Minibinder design against the DUF4398 domain-containing protein from Parapedobacter

Target sequence: MKTFVLSTLISVAALGNSFASTPNDPSNDKNTVTTLKETAAFHQQNMVVLYNQYDLAEARIKASRGNHAELERDHKFFVGVYEQDIADGIRVEQSKKAIEEINARYAKLHAERDAYEAKAIAKLQKHLQVALKKEEKAYAKAKDALAETVTAAR

Starting binder sequence: MKKKISDRIYDLLKVLEKLISKIDDNGGDGKEIKKLKKILEELIKLFKKKGNKKAVSFLIKLIKRFSK

Predicted complex (target, then binder):
Amino acid sequence: MKTFVLSTLISVAALGNSFASTPNDPSNDKNTVTTLKETAAFHQQNMVVLYNQYDLAEARIKASRGNHAELERDHKFFVGVYEQDIADGIRVEQSKKAIEEINARYAKLHAERDAYEAKAIAKLQKHLQVALKKEEKAYAKAKDALAETVTAAR
Amino acid sequence: MKKKISDRIYDLLKVLEKLISKIDDNGGDGKEIKKLKKILEELIKLFKKKGNKKAVSFLIKLIKRFSK
Repeated sequence: MKTFVLSTLISVAALGNSFASTPNDPSNDKNTVTTLKETAAFHQQNMVVLYNQYDLAEARIKASRGNHAELERDHKFFVGVYEQDIADGIRVEQSKKAIEEINARYAKLHAERDAYEAKAIAKLQKHLQVALKKEEKAYAKAKDALAETVTAAR
Repeated sequence: MKKKISDRIYDLLKVLEKLISKIDDNGGDGKEIKKLKKILEELIKLFKKKGNKKAVSFLIKLIKRFSK
């Protein structure tokens, strides 16, 4: 079983927050409100980006070498050769046994591939959840600051 | 002659079965990949002698899978 390490986590470091004005100016409060709305939207968009990158990484895991489609194609090839030998009356009992063995081997290979994919996807999901929590916190912080700013505008 | 070719194919297929799964599991070293390609090239020659174009086509694709 191959160990597959995914290192393609997105760095969500875009800090587009720039406050050029003092906090107590009414014009400054409007700029702050706009900036906080944009910050909240930025973190919502980052969550969308994280889900899309997860989908791509999951697809890469499922398509990697030794995938189920490659296993099925290889399995059918070996069985087909042994079946032709049986049809030709060559090594009939040996070929029947070889088919039984190859069927069992490929059932095991498919199960091992399922386990590999499950482990790799679980690791990918844990990384996604950590990144999503950070974005959710940043979103909530921006929303709370927005509410405070609007209230204080009086 | 046909039986001799078929016996050689059978022996090579048994080796190939194990080698493919080992290389898929651990990526294979250069020695194992070289052995795999040698077996595949011999199988291609043998299936060409039997006139089995489908097997030849599959084996050529299999070489490409391990030639990166």

All structures here are computed, and every effect on binding is a prediction drawn from them rather than a measurement.

Round 1. The binder variant D7E/D24E is predicted to bind about as well as the starting design, which remains the best design so far. Binder D7 forms a salt bridge with target R91, whereas the longer E7 only grazes it. Binder D24 lies near target D74, and E24 keeps that clash of negative charges while also approaching target E70.

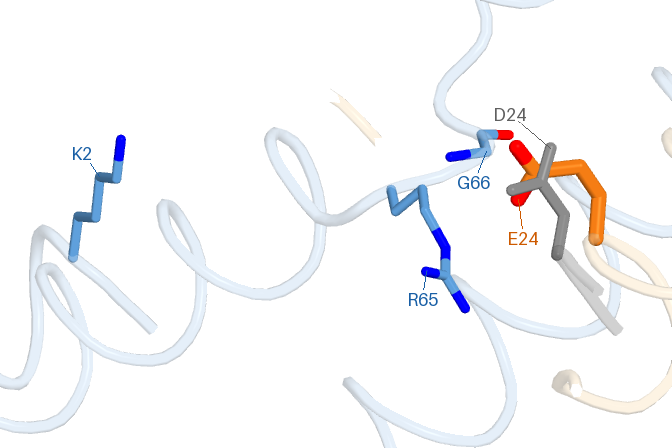
D24E near target K2, R65 and G66, with the old side chain in gray, the new one in orange and target residues in blue. Only one of the repeated predictions is pictured each time, with dashes for its possible hydrogen bonds; the discussion ignores those that don't recur across predictions.

Round 2. For K18L/A55G/R65M, the computed consequence is a large loss of binding. Binder R65 forms salt bridges with target E70 and D74, while the uncharged M65 rests against the target's own R65. Binder G55 loses most of alanine's contact with target F77, and L18 loses a faint contact with target R105. The missing salt bridges are a plausible cause, though glycine may also loosen helix 3.

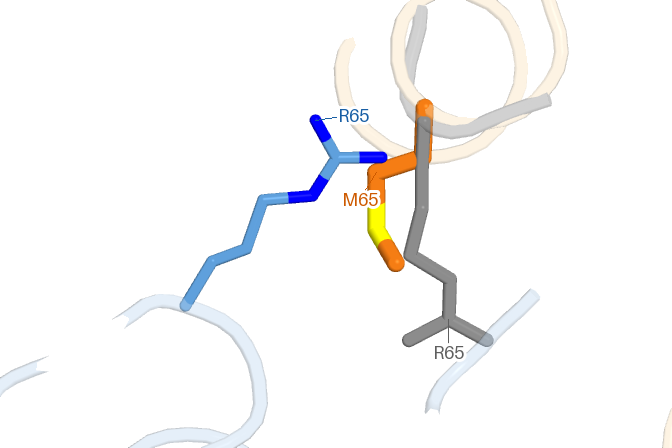
Binder R65M beside target R65, with the old binder superposed on the new pose.

Round 3. The K14I/R65W change is predicted to hurt binding badly. It removes the charges that pair binder K14 with target E101 and binder R65 with target E70 and D74. The variant cannot be placed reliably on the target, so what the new side chains do is unknown.

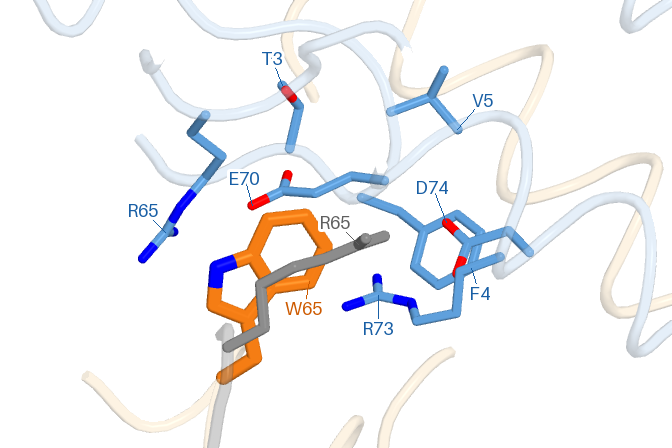
Binder R65W with target residues including R65, E70, R73 and D74.

Round 4. In modelled binding, D24E/F58T/F66A underperforms the best design so far. Binder E24 now finds a salt bridge with target R105 and lies against target L109. However, binder F58 spans target R73, D74 and F77, and the small T58 reaches only F77. Binder A66 also loses a light touch on target R65. Losing the rings may cost more than the salt bridge returns.

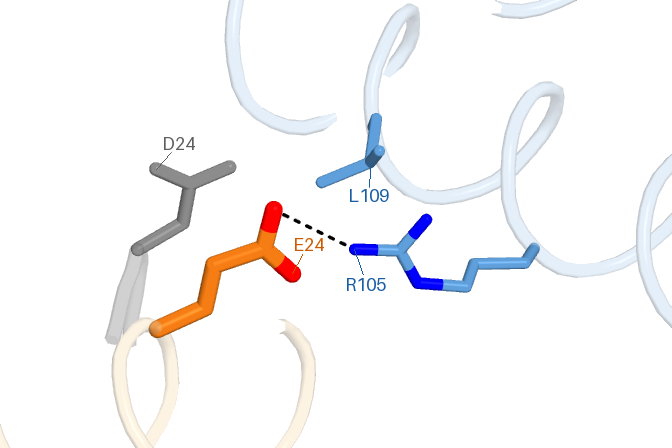
D24E with target R105 and L109, the old binder overlaid on the new pose.

Round 5. Variant I20V/L59D/F66L is predicted to lower affinity sharply, and it has no dependable bound arrangement. Binder I20 and F66 make only marginal contacts beforehand, but L59 sits against target F77. Putting a charged aspartate against that ring is a likely penalty, although the edit is not tested alone.

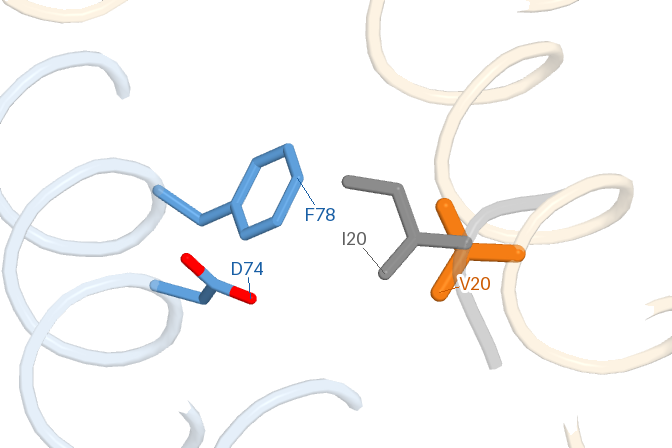
I20V with target D74 and F78, the variant superposed on the earlier design's pose.

Round 6. Modelling suggests that, with Y10L/D24N/F58R, the binder loses much of its affinity. The edits remove binder Y10 from target Y82 and R91, and binder F58 from target R73, D74 and F77. The new contacts are uncertain, but losing both rings and bringing a positive charge near target R73 could each contribute.

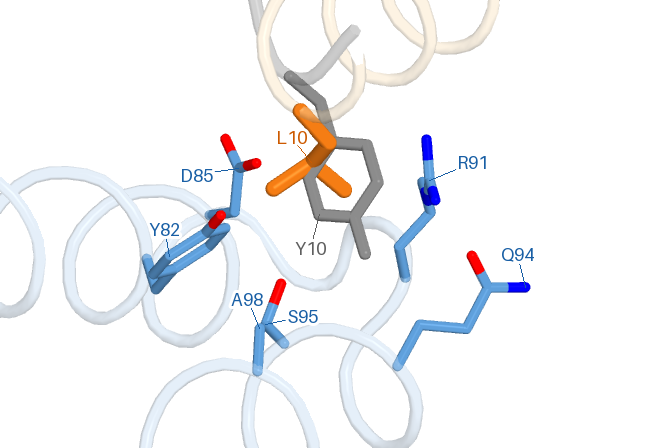
Y10L among target Y82, D85, R91, Q94, S95 and A98.

Round 7. Against the best design so far, L13F/N26H/A55D is expected to bind far more weakly. No trustworthy complex emerges. Beforehand, binder L13 fits against target F78 and V81, binder A55 meets target F77, and binder N26 has no lasting contact. A rigid ring may crowd this hydrophobic patch, and aspartate is a poor match for it.

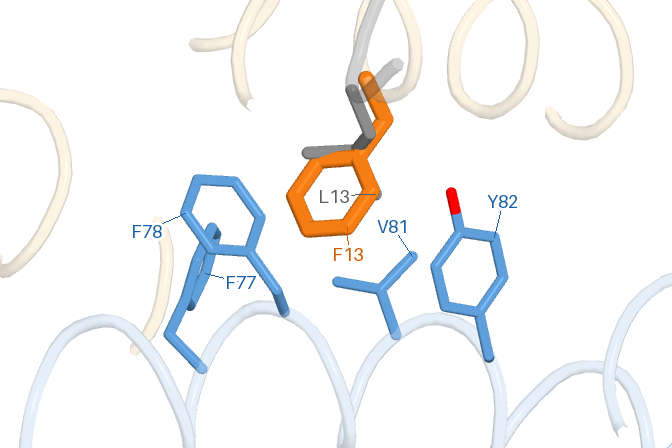
L13F facing target F77, F78, V81 and Y82.

Round 8. The predicted result of S6Y/L13W/L16R is a large loss of binding, with no reliable placement on the target. Binder S6 originally hydrogen-bonds to target D85 and R91, while binder L13 and L16 both touch target F78. Tryptophan's bulk and arginine's charge may each be hard to accommodate on that nonpolar surface.

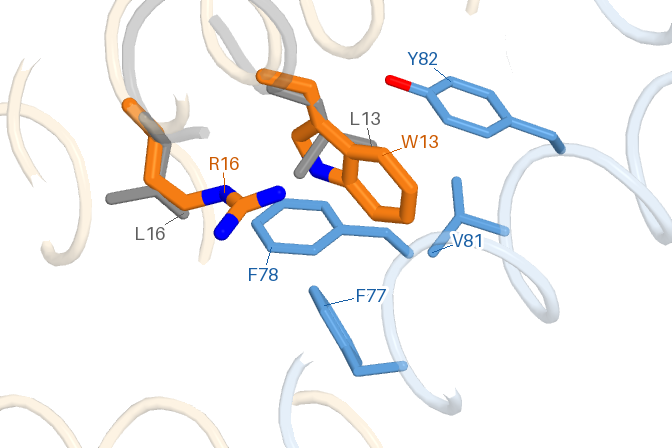
L13W/L16R with target F77, F78, V81 and Y82, the variant overlaid on the earlier design's pose.

Round 9. The S6Y/L13I/F58Y change is computed to be roughly neutral for binding and is not kept. Binder I13 adds target F77 and Y82 to leucine's contacts, and binder Y58 hydrogen-bonds to target D74. Meanwhile, binder Y6 trades serine's hydrogen bonds for contact with target I90, and binder F47 leaves target F77. The gains and losses may cancel.

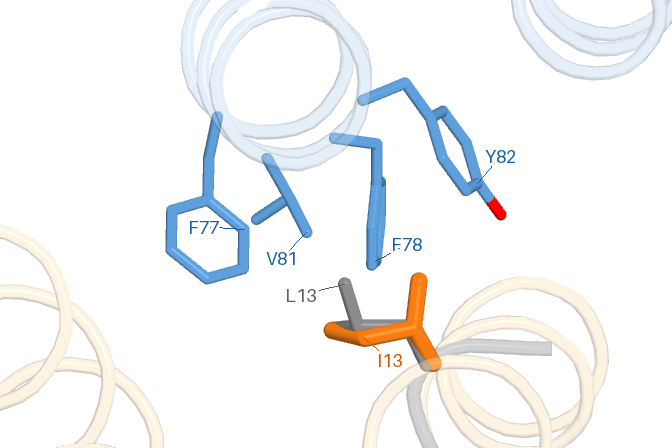
L13I with target F77, F78, V81 and Y82.

Round 10. The predicted binding of S21M/F58Y/R65H falls short of the best design so far, still the starting design. Binder Y58 again hydrogen-bonds to target D74, and binder position 21 shifts from target L109 to R105. Binder H65 only brushes target R65 and E70. As in round 2, arginine's salt bridges vanish with little to replace them, which may explain the decline.

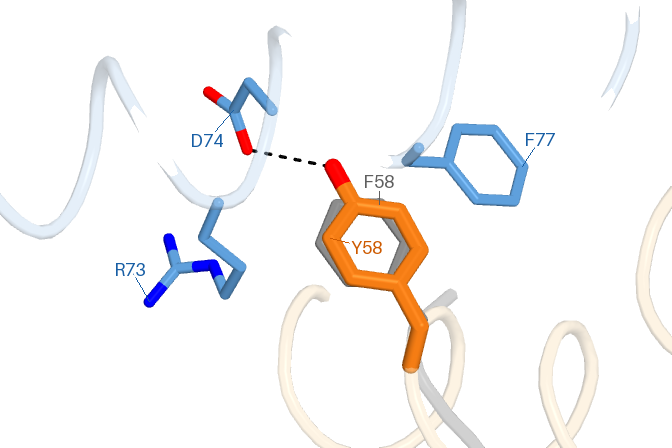
F58Y beside target R73, D74 and F77.

Round 11. Variant D24Y/F66Y is predicted to enhance affinity and becomes the best design so far, so both edits carry forward. Where binder D24 places a negative charge near target D74, Y24 hydrogen-bonds to that residue and nestles against target G66, L71 and L109. Binder Y66 makes fuller contact with target R65 than phenylalanine does. Exchanging repulsion for a hydrogen bond and packing is a reasonable explanation, but the two edits' contributions cannot be separated.

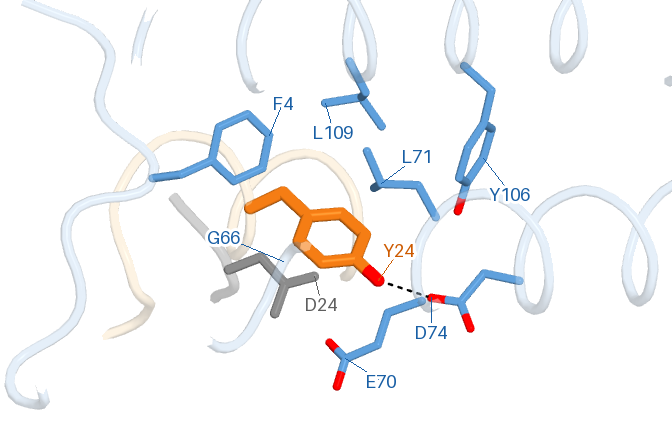
D24Y among target residues including G66, L71, D74, Y106 and L109.

Round 12. Modelling suggests that, with Y10E/K18R, the binder roughly retains its affinity, and the edits are not adopted. Binder Y10 lies against target Y82 and R91, whereas E10 forms a salt bridge with R91, and binder S6 loses its hydrogen bonds to that same arginine. This looks like an even trade. Binder R18, like the lysine, only skims target R105.

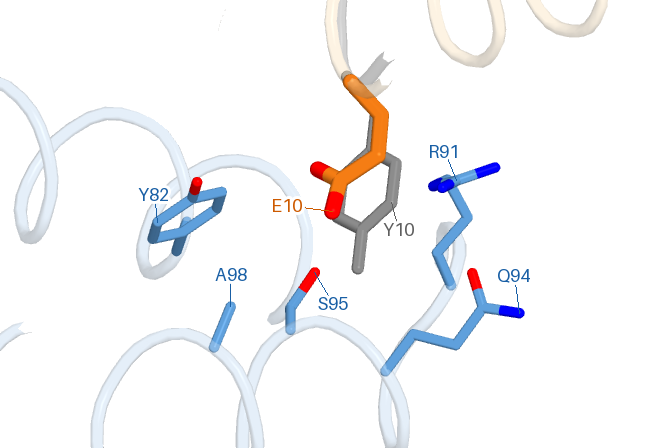
Y10E with target Y82, R91, Q94, S95 and A98.

Round 13. Compared with the best design so far, Y10R/L13I/F58L is predicted to bind more weakly. Binder R10 keeps tyrosine's packing and adds a salt bridge to target D85 and a hydrogen bond to target S95, though it sits near the positive target R91. Binder I13 covers target F77, F78, V81 and Y82. On the other hand, binder L58 holds target F77 but loses R73 and D74, and binder K14, F47 and A55 each lose contact with a target partner. These losses may outweigh the additions.

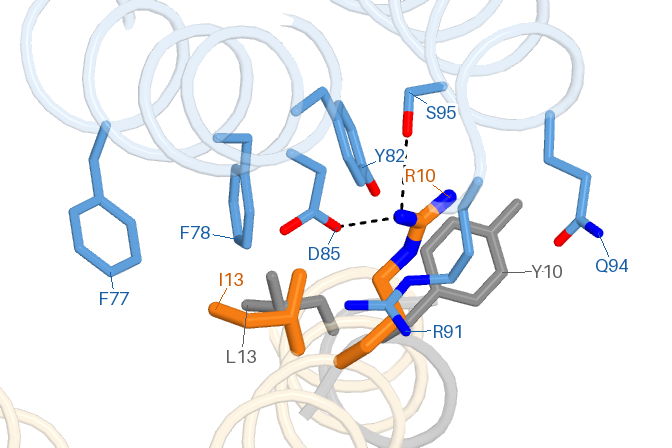
Y10R/L13I with target residues including F77, F78, Y82, D85, R91 and S95.

Round 14. For L13Y/Y24F/Y66W, the modelled consequence is a large loss of binding. The complex is too uncertain to read new contacts from. Binder F24 lacks the hydroxyl that bonds to target D74, and W66 enlarges the side chain that meets target R65. As in rounds 7 and 8, an aromatic residue at binder position 13 may fit poorly against target F78 and V81.

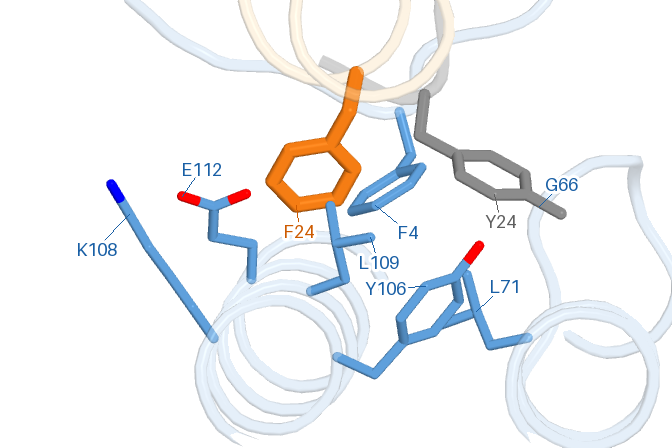
Y24F near target G66, L71, Y106 and L109, the variant superposed on the earlier design's pose.

Round 15. The L13M/Y24S change is predicted to leave binding about the same and is not kept. The flexible binder M13 extends leucine's contacts to target F77 and Y82, while S24 gives up tyrosine's packing and hydrogen bond for a slight touch on target L71. Either methionine compensates, or much of the value of binder Y24 lies in simply removing an acid.

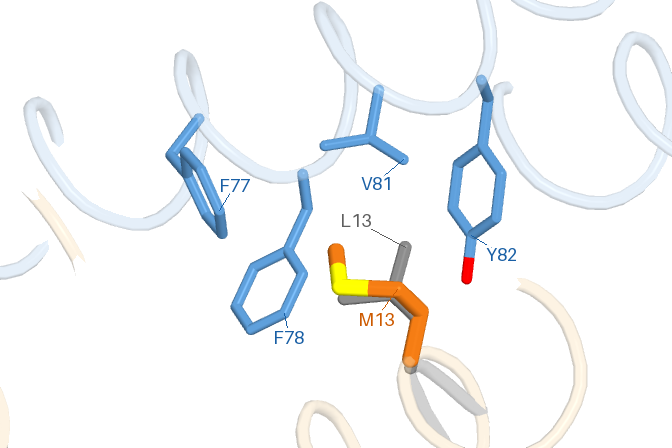
L13M against target F77, F78, V81 and Y82.

Round 16. In computed binding, Y10R/L13I/R65Y outperforms the best design so far and replaces it, carrying all three edits forward. Binder R10 and I13 repeat their contacts from round 13. Binder Y65 gives up arginine's salt bridges, but hydrogen-bonds to target E70 and lies against target E70 and R73, with no like charge facing R73. Binder Y24 also gains packing and a hydrogen bond with target Y106. The difference from round 13 could come from keeping binder F58, adding Y65, or both.

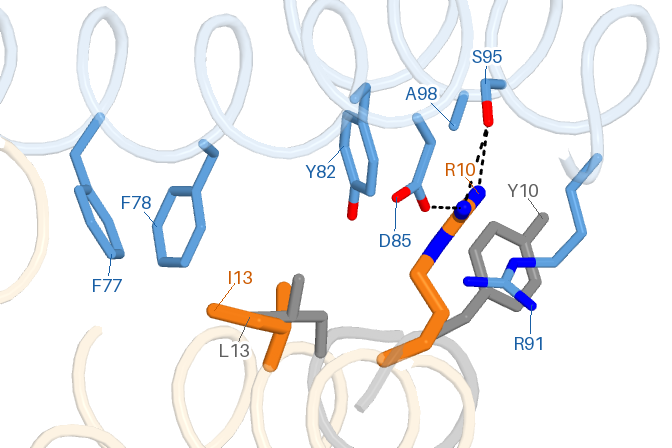
Y10R/L13I with target F77, F78, Y82, D85, R91, S95 and A98.

Round 17. Variant E17F/L62Y is predicted to lower affinity greatly. Binder F17 keeps glutamate's contacts with target F78 and I102 and adds R105 and Y106. Binder position 62 moves from target R73 to D74, where the tyrosine forms a hydrogen bond. Elsewhere, binder S6 loses its backbone hydrogen bond to target R91, binder R10 its bond to target S95, and binder Y24 its packing on target D74. The larger rings may shift the binder, but the contacts do not explain so large a drop.

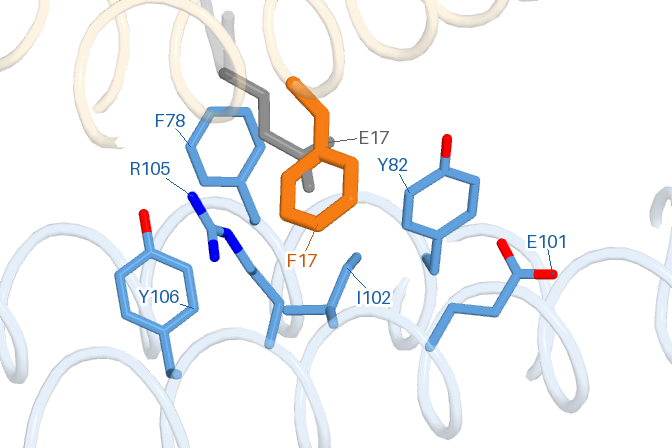
E17F among target F78, Y82, E101, I102, R105 and Y106.

The best design overall comes from round 16 and carries Y10R/L13I/D24Y/R65Y/F66Y. It is predicted to bind better than the start, and its interface is modelled with confidence.

Final binder sequence: MKKKISDRIRDLIKVLEKLISKIYDNGGDGKEIKKLKKILEELIKLFKKKGNKKAVSFLIKLIKYYSK

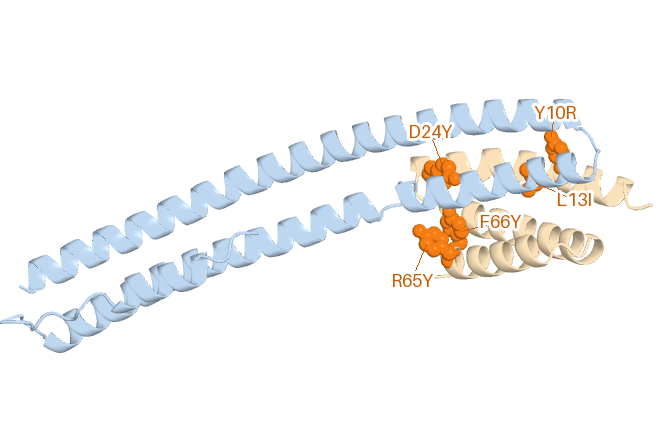
The whole final complex, with the target in pale blue, the binder in pale orange and the side chains that differ from the start as orange spheres.

The predictions favor a binder that covers the hydrophobic patch of target F77, F78, V81 and Y82 with aliphatic side chains, here binder I13, L16, I20 and L59. Leucine, isoleucine and methionine all appear acceptable at position 13. Binder position 58 seems to need a ring, phenylalanine or tyrosine, to span target R73 and F77. Because every round combines edits, these preferences are inferences.

Around that patch, the predictions favor side chains that both pack and make polar bonds. Binder Y24 pairs with target D74 and Y106, binder Y65 with target E70 and R73, and binder Y66 with target R65 and R73. At the other end, binder S6 and D7 hold target R91, while binder R10 and K50 pair with target D85 and D88, although position 10 also accepts tyrosine or glutamate.

The predictions disfavor variants with aromatics at binder position 13, charges at 16, 55 or 59, or rings added at 17 and 62 together. They also argue against leaving an acid at binder position 24 near target D74, removing the ring at 58, or giving up the salt bridges of binder R65 without a replacement bond to target E70.